# A minibinder for a Demequina single-stranded DNA-binding protein, change by change

Our target is a single-stranded DNA-binding protein from Demequina: MNELQVTVVGWAATDVRLTVGKNGAAVASFRLASTPRYFDRARGEWVDGSTEWFTVRAFRGSAILIKQSVEKGQPVLVTGRMRTNLWESEKGPRTDLVIDATAVGHDLTRGFATFTRAVGDESMGEGDGTAAGEAIEAARGEAEEHGPGGEELDEPEDAEVEEPTLVR

We begin with this 65-residue minibinder: QKKSYKIGEYQLGAMYDDDDGLWYVVLLVEPKDKPEDQKVQLLGLFKTKEEAFKFAEKVLKKYSQ

A model of the two together, with the target as the first chain:
């Protein structure tokens, strides 16, 4: 097992983007920024180091929960497996540090958070059913013009490889 | 495995996560003229495909015609 396991504390520098592949595989991604602080013995004070940047990815159910929970600017803690991603930009080759997250949480040393357990059908919709009901009702109006449609059940699919790096 | 329906800017679907063994019934909203305003809402979480698909169809029936 030659994985680079990392834990990074920082903040979401972008909104979370949810992408759903053609096989229904959900992938969430956002940019994570972290500015470590160091004690400068010569000055007797704490100073900021260089900001480090990561692309965080999460898959399947975690992608949904993270998209619904994390917003740009929020302090977060991310743990997962790190890898490099090489890609070609307009200014030449670029290297991204990518974390395939196994956990993402709000950093509660920096603020408050409200937790809602994601369980059974009654707890999710009922806690804030007005918002979900309003969204469904708006969508229903459009569906009546075209009628409801759907695809037959398919075999489970492998996770879809997500598209290239986004700025910020 | 999945089952999904498009309703204008809304997509209702059920998807399986083999990490926790659960089915996620999800509403995704992605405005055509402003895709950065994408939103997602988890509507239900189920142990079996049958429960999830039945719930998704119930949601569709409740809000169709």
């Amino acid at each position: 097992m030659n994985e680079l396991q990392v834990t990074v504390v920082g903040w979401a520098a972008t909104d979370v983007r949810l992408t759903v592949g053609k096989n229904g595989a959900a992938v969430a991604s956002f940019r994570l920024a972290s500015t470590p602080r160091y004690f400068d013995r010569a000055r007797g004070e704490w100073v900021d180091g260089s900001t480090e940047w990561f692309t965080v990815r999460a898959f399947r159910g975690s992608a949904i929960l993270i998209k619904q929970s994390v917003e740009k600017g929020q302090p977060v803690l991310v743990t997962g497996r790190m890898r490099t991603n090489l890609w070609e930009s307009e200014k030449g080759p670029r290297t991204d540090l990518v974390i395939d997250a196994t956990a993402v949480g709000h950093d509660l040393t920096r603020g408050f958070a409200t937790f809602t357990r994601a369980v059974g059908d009654e707890s999710m919709g009922e806690g804030d059913g007005t918002a979900a009901g309003e969204a469904i009702e708006a969508a229903r109006g459009e569906a009546e013009e075209h009628g409801p449609g759907g695809e037959e059940l398919d075999e489970p699919e492998d996770a879809e490889v997500e598209e290239p790096t986004l700025v910020r | 495995q999945k089952k999904s329906y498009k309703i204008g800017e809304y997509q209702l679907g059920a998807m399986y996560d083999d990490d926790d063994g659960l089915w996620y019934v999800v509403l995704l909203v992605e405005p055509k003229d402003k895709p950065e305003d994408q939103k997602v809402q988890l509507l239900g979480l189920f142990k079996t495909k049958e429960e999830a698909f039945k719930f998704a169809e119930k949601v569709l029936k409740k809000y169709s015609q």

The site spans the target's strand residues Arg17 to Val20, its loop residue Arg60 and the helix that follows, and a second region running from Ala118 through the helix bearing Ala135. Everything here is computational: prediction, not experiment, supplies both structures and outcomes.

## Trial 1: L27I, V40E, F53N

When L27I, V40E and F53N enter the starting design, predicted binding is greatly weakened, with no reliable placement. Binder Val40 originally nestles among target Leu18, Ile64, Lys67 and Gln68, where burying a charge may be costly. But binder Leu27, against target Ala135, and the helix residue Phe53 change too, so we cannot assign blame.

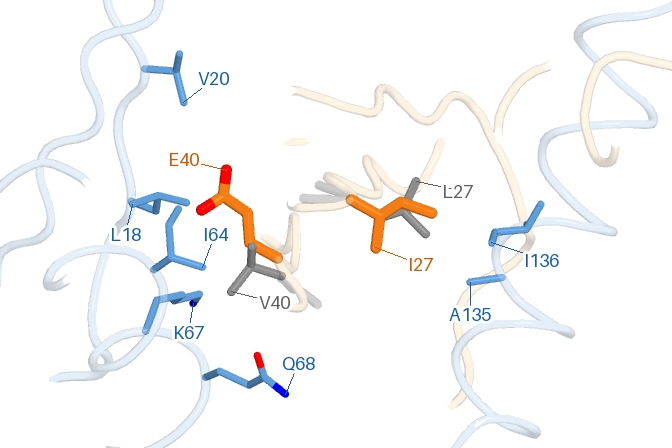
V40E and L27I overlaid on the earlier pose near target Ile64 and Ala135, with old side chains gray, new ones orange and target residues blue. Throughout, dashed lines are the polar contacts of just the one model drawn; only those that persist from model to model count as bonds in the text.

## Trial 2: E30W, F53V, S64Q

The E30W, F53V, S64Q variant should bind less tightly than the current lead, still our starting design. Its position is uncertain, but tryptophan cannot reproduce binder Glu30's salt bridge to target Arg17. Replacing binder Ser64, against target Pro148, or Phe53, outside the interface, could also contribute.

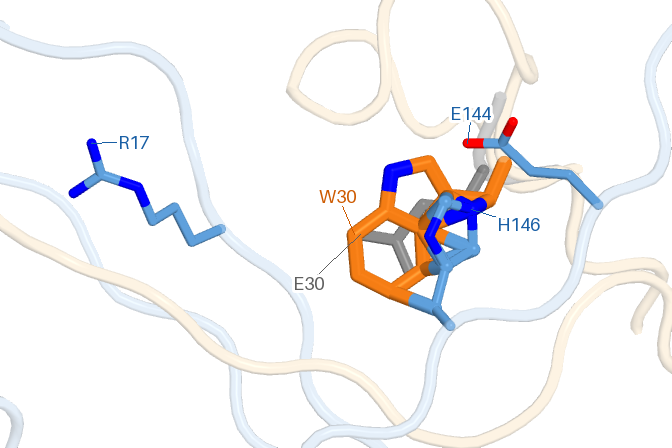
E30W with target Arg17, Glu144 and His146.

## Trial 3: V26M, P35Y, F46N

The model suggests that V26M, P35Y and F46N leave affinity lower than before. In the current lead, binder Val26 touches target Ile64, and binder Pro35's backbone hydrogen-bonds to target Arg17. Binder Phe46 has no steady partner. Without a dependable variant structure, the cause stays open.

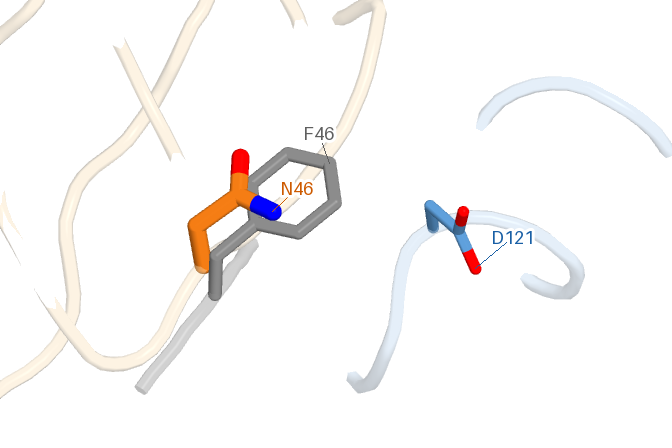
F46N overlaid on the earlier pose, with target Asp121.

## Trial 4: K2H, M15E, L42R

As a result of K2H, M15E and L42R, much predicted affinity is lost, and no clear binding arrangement emerges. Binder Met15 had rested against target Ala26, Arg60 and Ile64, while Leu42's backbone bonded to target Gln68. Charging two hydrophobic strand positions plausibly hurts, though binder Lys2, beside target Asn23, also changes.

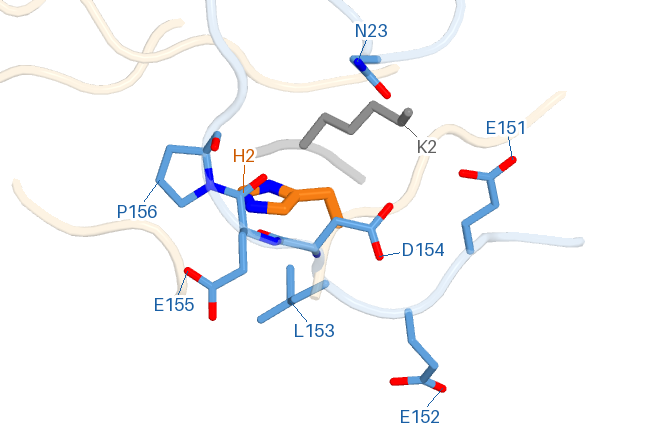
K2H overlaid on the earlier pose, with target Asn23 and Asp154.

## Trial 5: V26Y

The V26Y variant's predicted binding far outperforms the current lead's. On the binder's third strand, valine meets only target Ile64; tyrosine reaches Val20 as well. The pose shifts, bringing binder Tyr24 onto target Ile64 and moving binder Lys2 from target Asn23 to Val20. The larger ring probably fills this hydrophobic patch better. We carry V26Y forward.

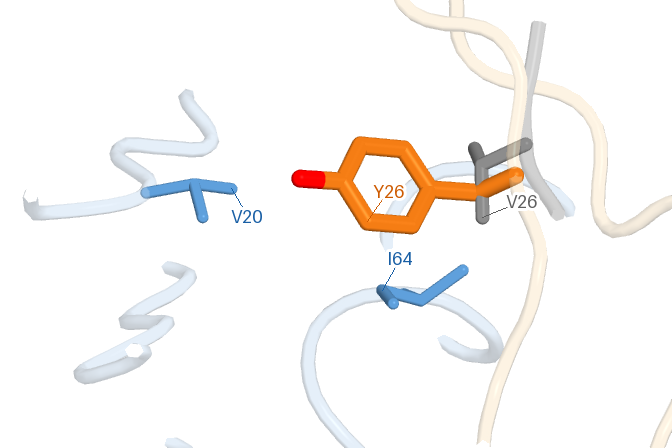
V26Y with target Val20 and Ile64.

## Trial 6: V29H

When V29H is introduced, modelled binding improves. Binder Val29 only grazes target Glu142, and histidine finds no steady partner, so local contacts don't explain this. The benefit may be indirect, since the binder resettles with its Leu43 against target Ala132. We keep V29H.

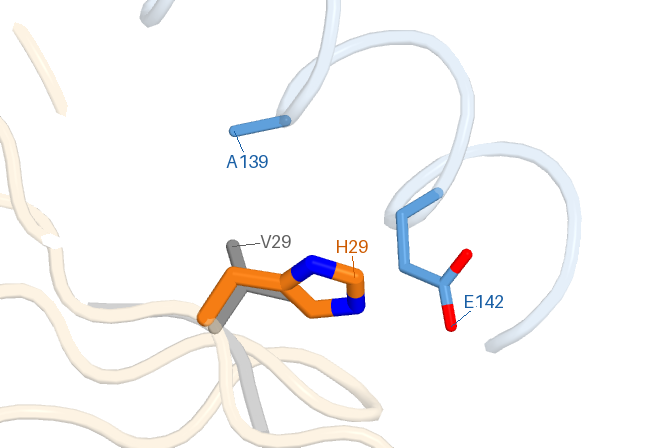
V29H with target Ala139 and Glu142.

## Trial 7: Q38F

The Q38F variant should bind far less tightly than the current lead. The binder's loop residue Gln38 lies against target Leu18 and Lys67 and hydrogen-bonds to Leu18's backbone. A phenyl ring cannot supply that bond, which may be why the variant has no convincing placement.

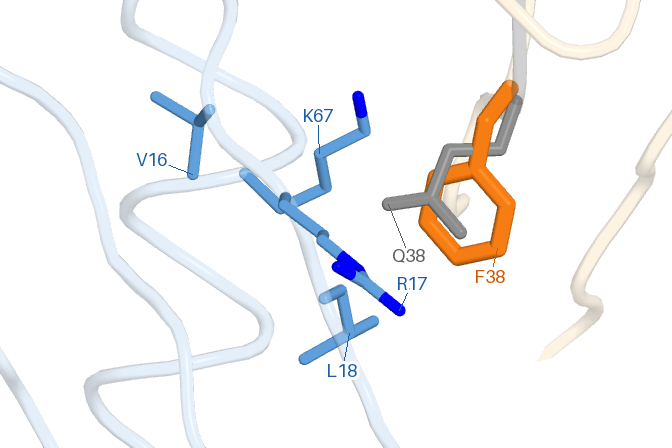
Q38F overlaid on the earlier pose, with target Leu18 and Lys67.

## Trial 8: Q38I

The model suggests that Q38I leaves affinity much lower than before. Again the pose is uncertain. Two differently shaped hydrophobic residues fare alike, suggesting that the binder needs a polar group here to meet target Leu18's backbone.

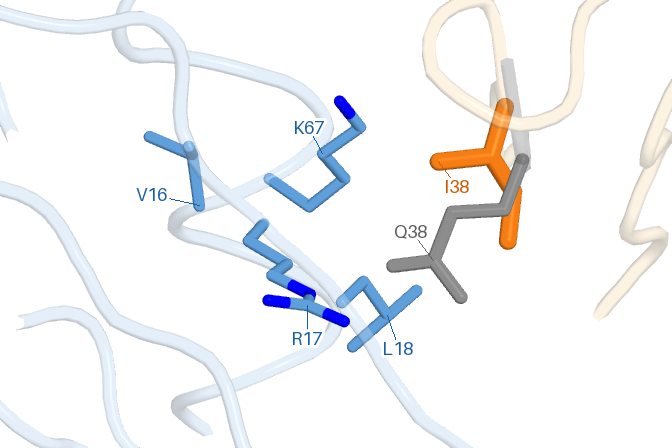
Q38I with target Arg17, Leu18 and Lys67.

## Trial 9: L27M

With L27M, predicted affinity is neither gained nor lost. Like leucine, methionine at this binder strand position covers target Ala135 and Ala139, which apparently accept either flexible hydrophobic chain. Binder Tyr10 picks up target Ala138 without evident benefit. Leu27 stays.

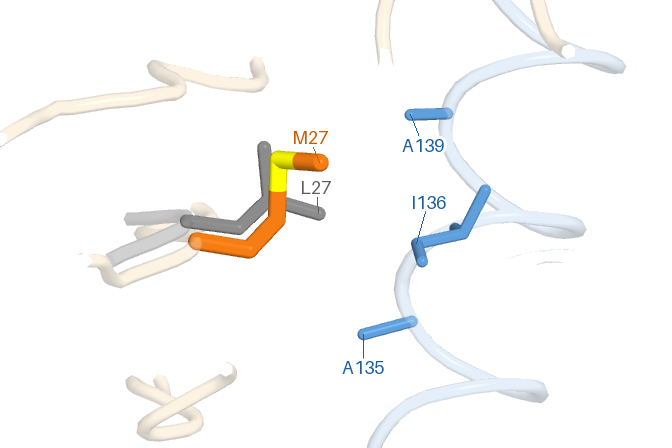
L27M with target Ala135, Ile136 and Ala139.

## Trial 10: D19P, L27F, G44D

The D19P, L27F, G44D variant's computed binding falls far below the current lead's. The pose shifts, and binder positions 18 and 19 lose their salt bridges to target Arg60. Binder Phe27 keeps target Ala139 but loses Ala135, while binder Asp44 brushes target Asp121, a like charge. Any of these could contribute.

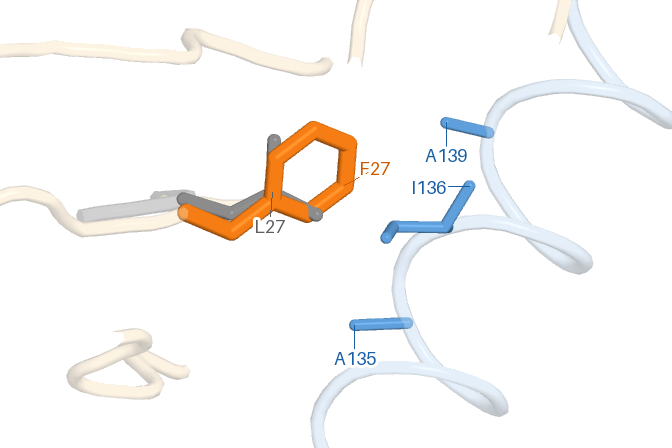
L27F with target Ala135, Ile136 and Ala139.

## Trial 11: K2N, Q38E, Q41E

When K2N, Q38E and Q41E are introduced, predicted binding weakens. Binder Glu38 keeps the bond to target Leu18 and adds a salt bridge to Lys67. However, binder Asn2 gives up lysine's bridge to target Asp154, and binder residue 41 leaves target Ala131 and Ala135, perhaps because a charge suits those alanines poorly.

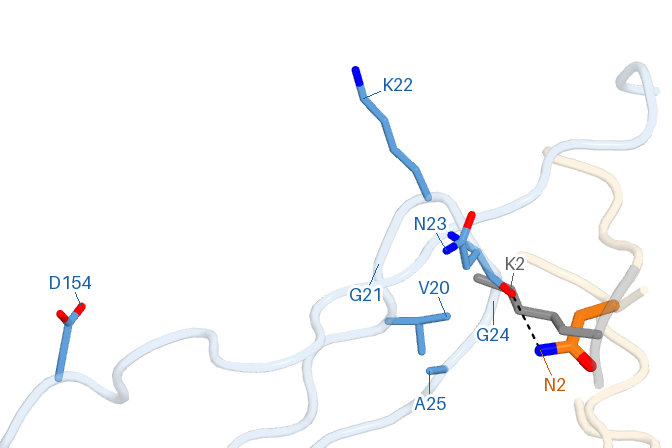
K2N with target Gly21, Asn23, Gly24 and Asp154.

## Trial 12: K2T, D17H, G44D

The K2T, D17H, G44D variant is expected to bind much less tightly. It cannot be placed reliably. Binder Asp17 had paired with target Arg60 and hydrogen-bonded to Gly61's backbone, a double role histidine is unlikely to fill. Losing binder Lys2's charge, or adding one at Gly44 near target Ser123, may matter too.

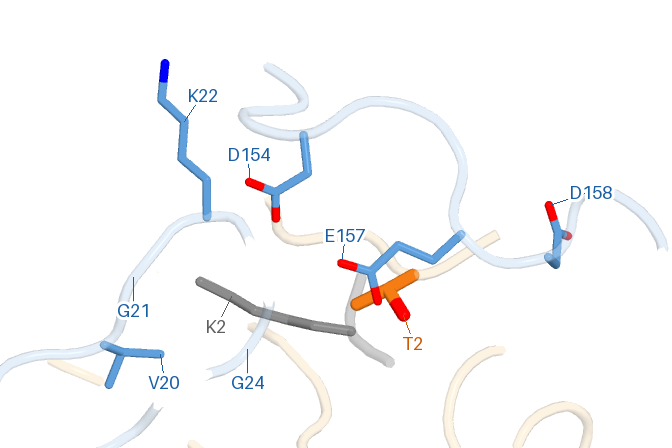
K2T overlaid on the earlier pose, with target Gly21, Gly24 and Asp154.

## Trial 13: D19Q

The model suggests that D19Q leaves affinity about where it was. Glutamine still touches target Arg60, but the salt bridges from binder positions 18 and 19 disappear. Either they are dispensable, or contacts in the shifted pose, such as binder Phe55 with target Ala132, compensate. Asp19 stays.

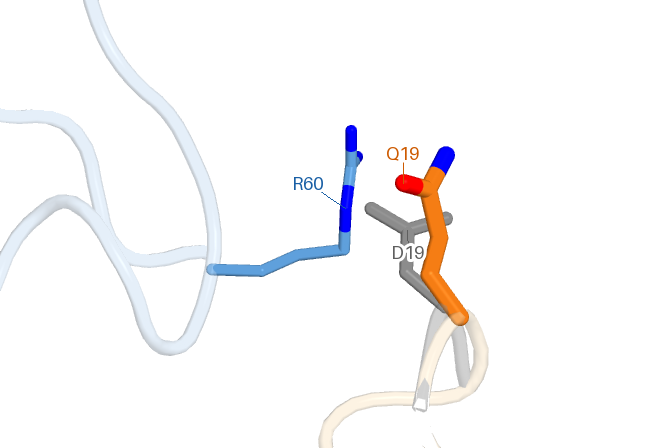
D19Q with target Arg60, the old binder overlaid on the new pose.

## Trial 14: K49Y

As a result of K49Y, computed affinity is essentially unchanged. Lys49, on the binder's helix, only skims target Glu157, and tyrosine makes no lasting contact, so the position seems peripheral. We keep lysine.

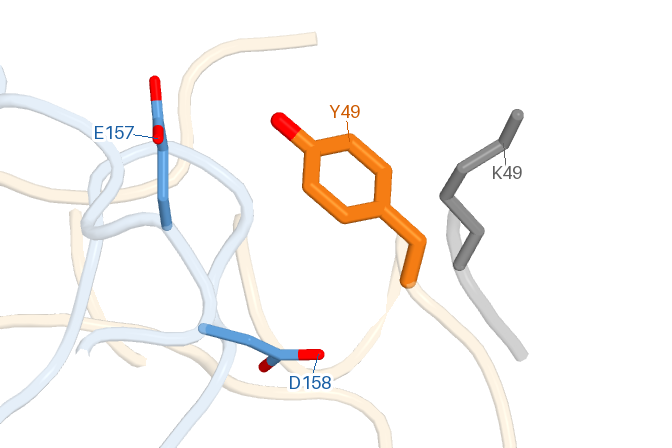
K49Y with target Glu157 and Asp158.

## Trial 15: K2N, D18K, Y63E

The K2N, D18K, Y63E variant's predicted binding outperforms the current lead's. Local contacts hardly explain why. Binder Asn2 bonds to target Asn23's backbone instead of Gly21's and loses Asp154. Binder Lys18 puts a like charge beside target Arg60, and Glu63 abandons tyrosine's packing against target Ala139, Arg140 and Ala143. Elsewhere, binder Lys58 gains a salt bridge to target Glu126 and a backbone hydrogen bond to Arg140, which may compensate. All three changes go forward.

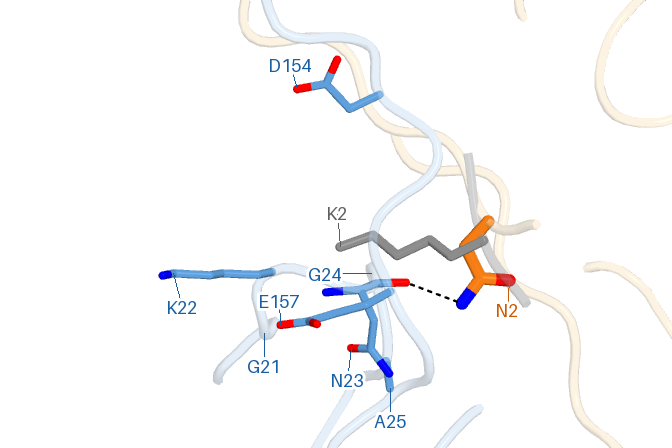
K2N with target Asn23, Gly24 and Asp154.

## Trial 16: S4M, D17Q, K62R

When S4M, D17Q and K62R are introduced, modelled binding weakens sharply. Binder Met4 gains contacts with target Lys22 and Pro156, and Arg62 preserves lysine's bridge to target Glu144. Binder Gln17 hydrogen-bonds to target Arg60, but the salt bridges from positions 17 and 19 vanish. Leaving that arginine without either acidic partner is a likely cause, though not isolated.

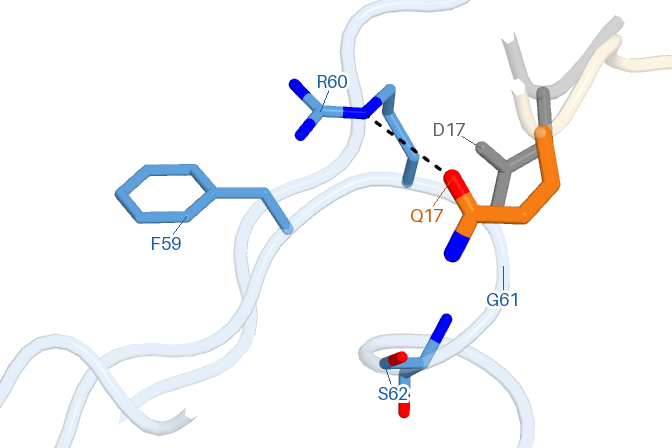
D17Q with target Arg60 and Gly61.

## Trial 17: S4L

The S4L variant should bind about as well as the current lead. Binder Ser4 has no steady partner, whereas leucine touches target Val20 and Leu153 and forms a backbone bond with Glu151. Extra contacts need not mean stronger predicted binding, and Ser4 stays.

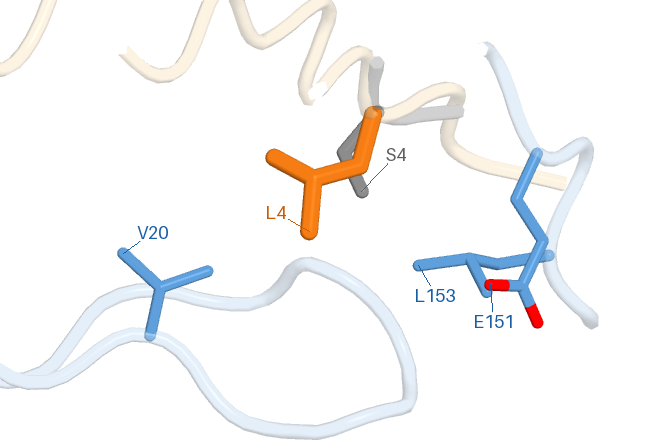
S4L with target Val20, Glu151 and Leu153.

## Trial 18: L45D, E51D, F55S

The model suggests that L45D, E51D and F55S leave affinity far lower. Binder Leu45 sits against target Ala118 and Val119, which aspartate scarcely reaches. Binder Ser55 loses phenylalanine's contacts with target Ser123 and Glu126, while position 51 has no steady partner either way. The pose shifts, and lost packing is the likely cost.

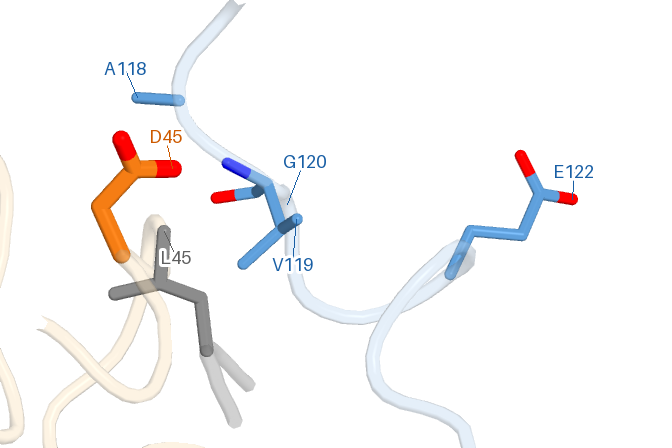
L45D with target Ala118, Val119, Gly120 and Glu122.

## What this target wants

The best design carries K2N, D18K, V26Y, V29H and Y63E, and is predicted to bind far better than the start: QNKSYKIGEYQLGAMYDKDDGLWYVYLLHEPKDKPEDQKVQLLGLFKTKEEAFKFAEKVLKKESQ

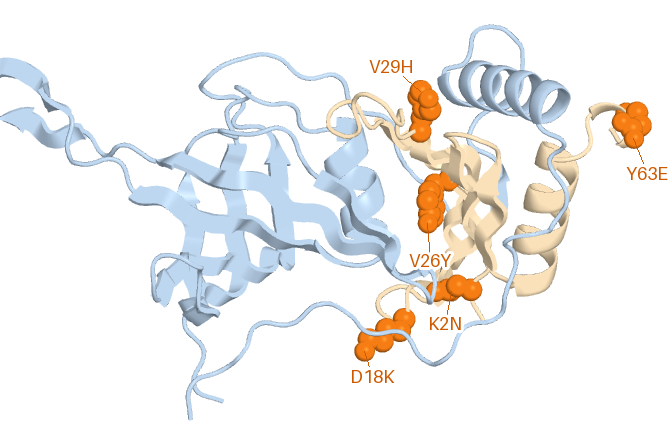
The final complex, target pale blue and binder pale orange, with side chains that differ from the start as orange spheres.

The predictions most clearly favor tyrosine at binder position 26, against target Ile64, and a hydrogen-bonding residue such as glutamine at 38, facing target Leu18's backbone. Histidine at binder position 29 also helps, apparently indirectly, and leucine or methionine at 27 suits target Ala135 and Ala139.

More tentatively, since these changes come in groups, they favor an acid at binder position 17 for target Arg60, and hydrophobic side chains at binder positions 15, 40, 42, 45 and 55. The binder's Asn2, Lys18 and Glu63 are supported only as a set.

They argue against hydrophobic replacements at binder position 38, charges on the binder's hydrophobic strand contacts, and stripping target Arg60 of every salt bridge.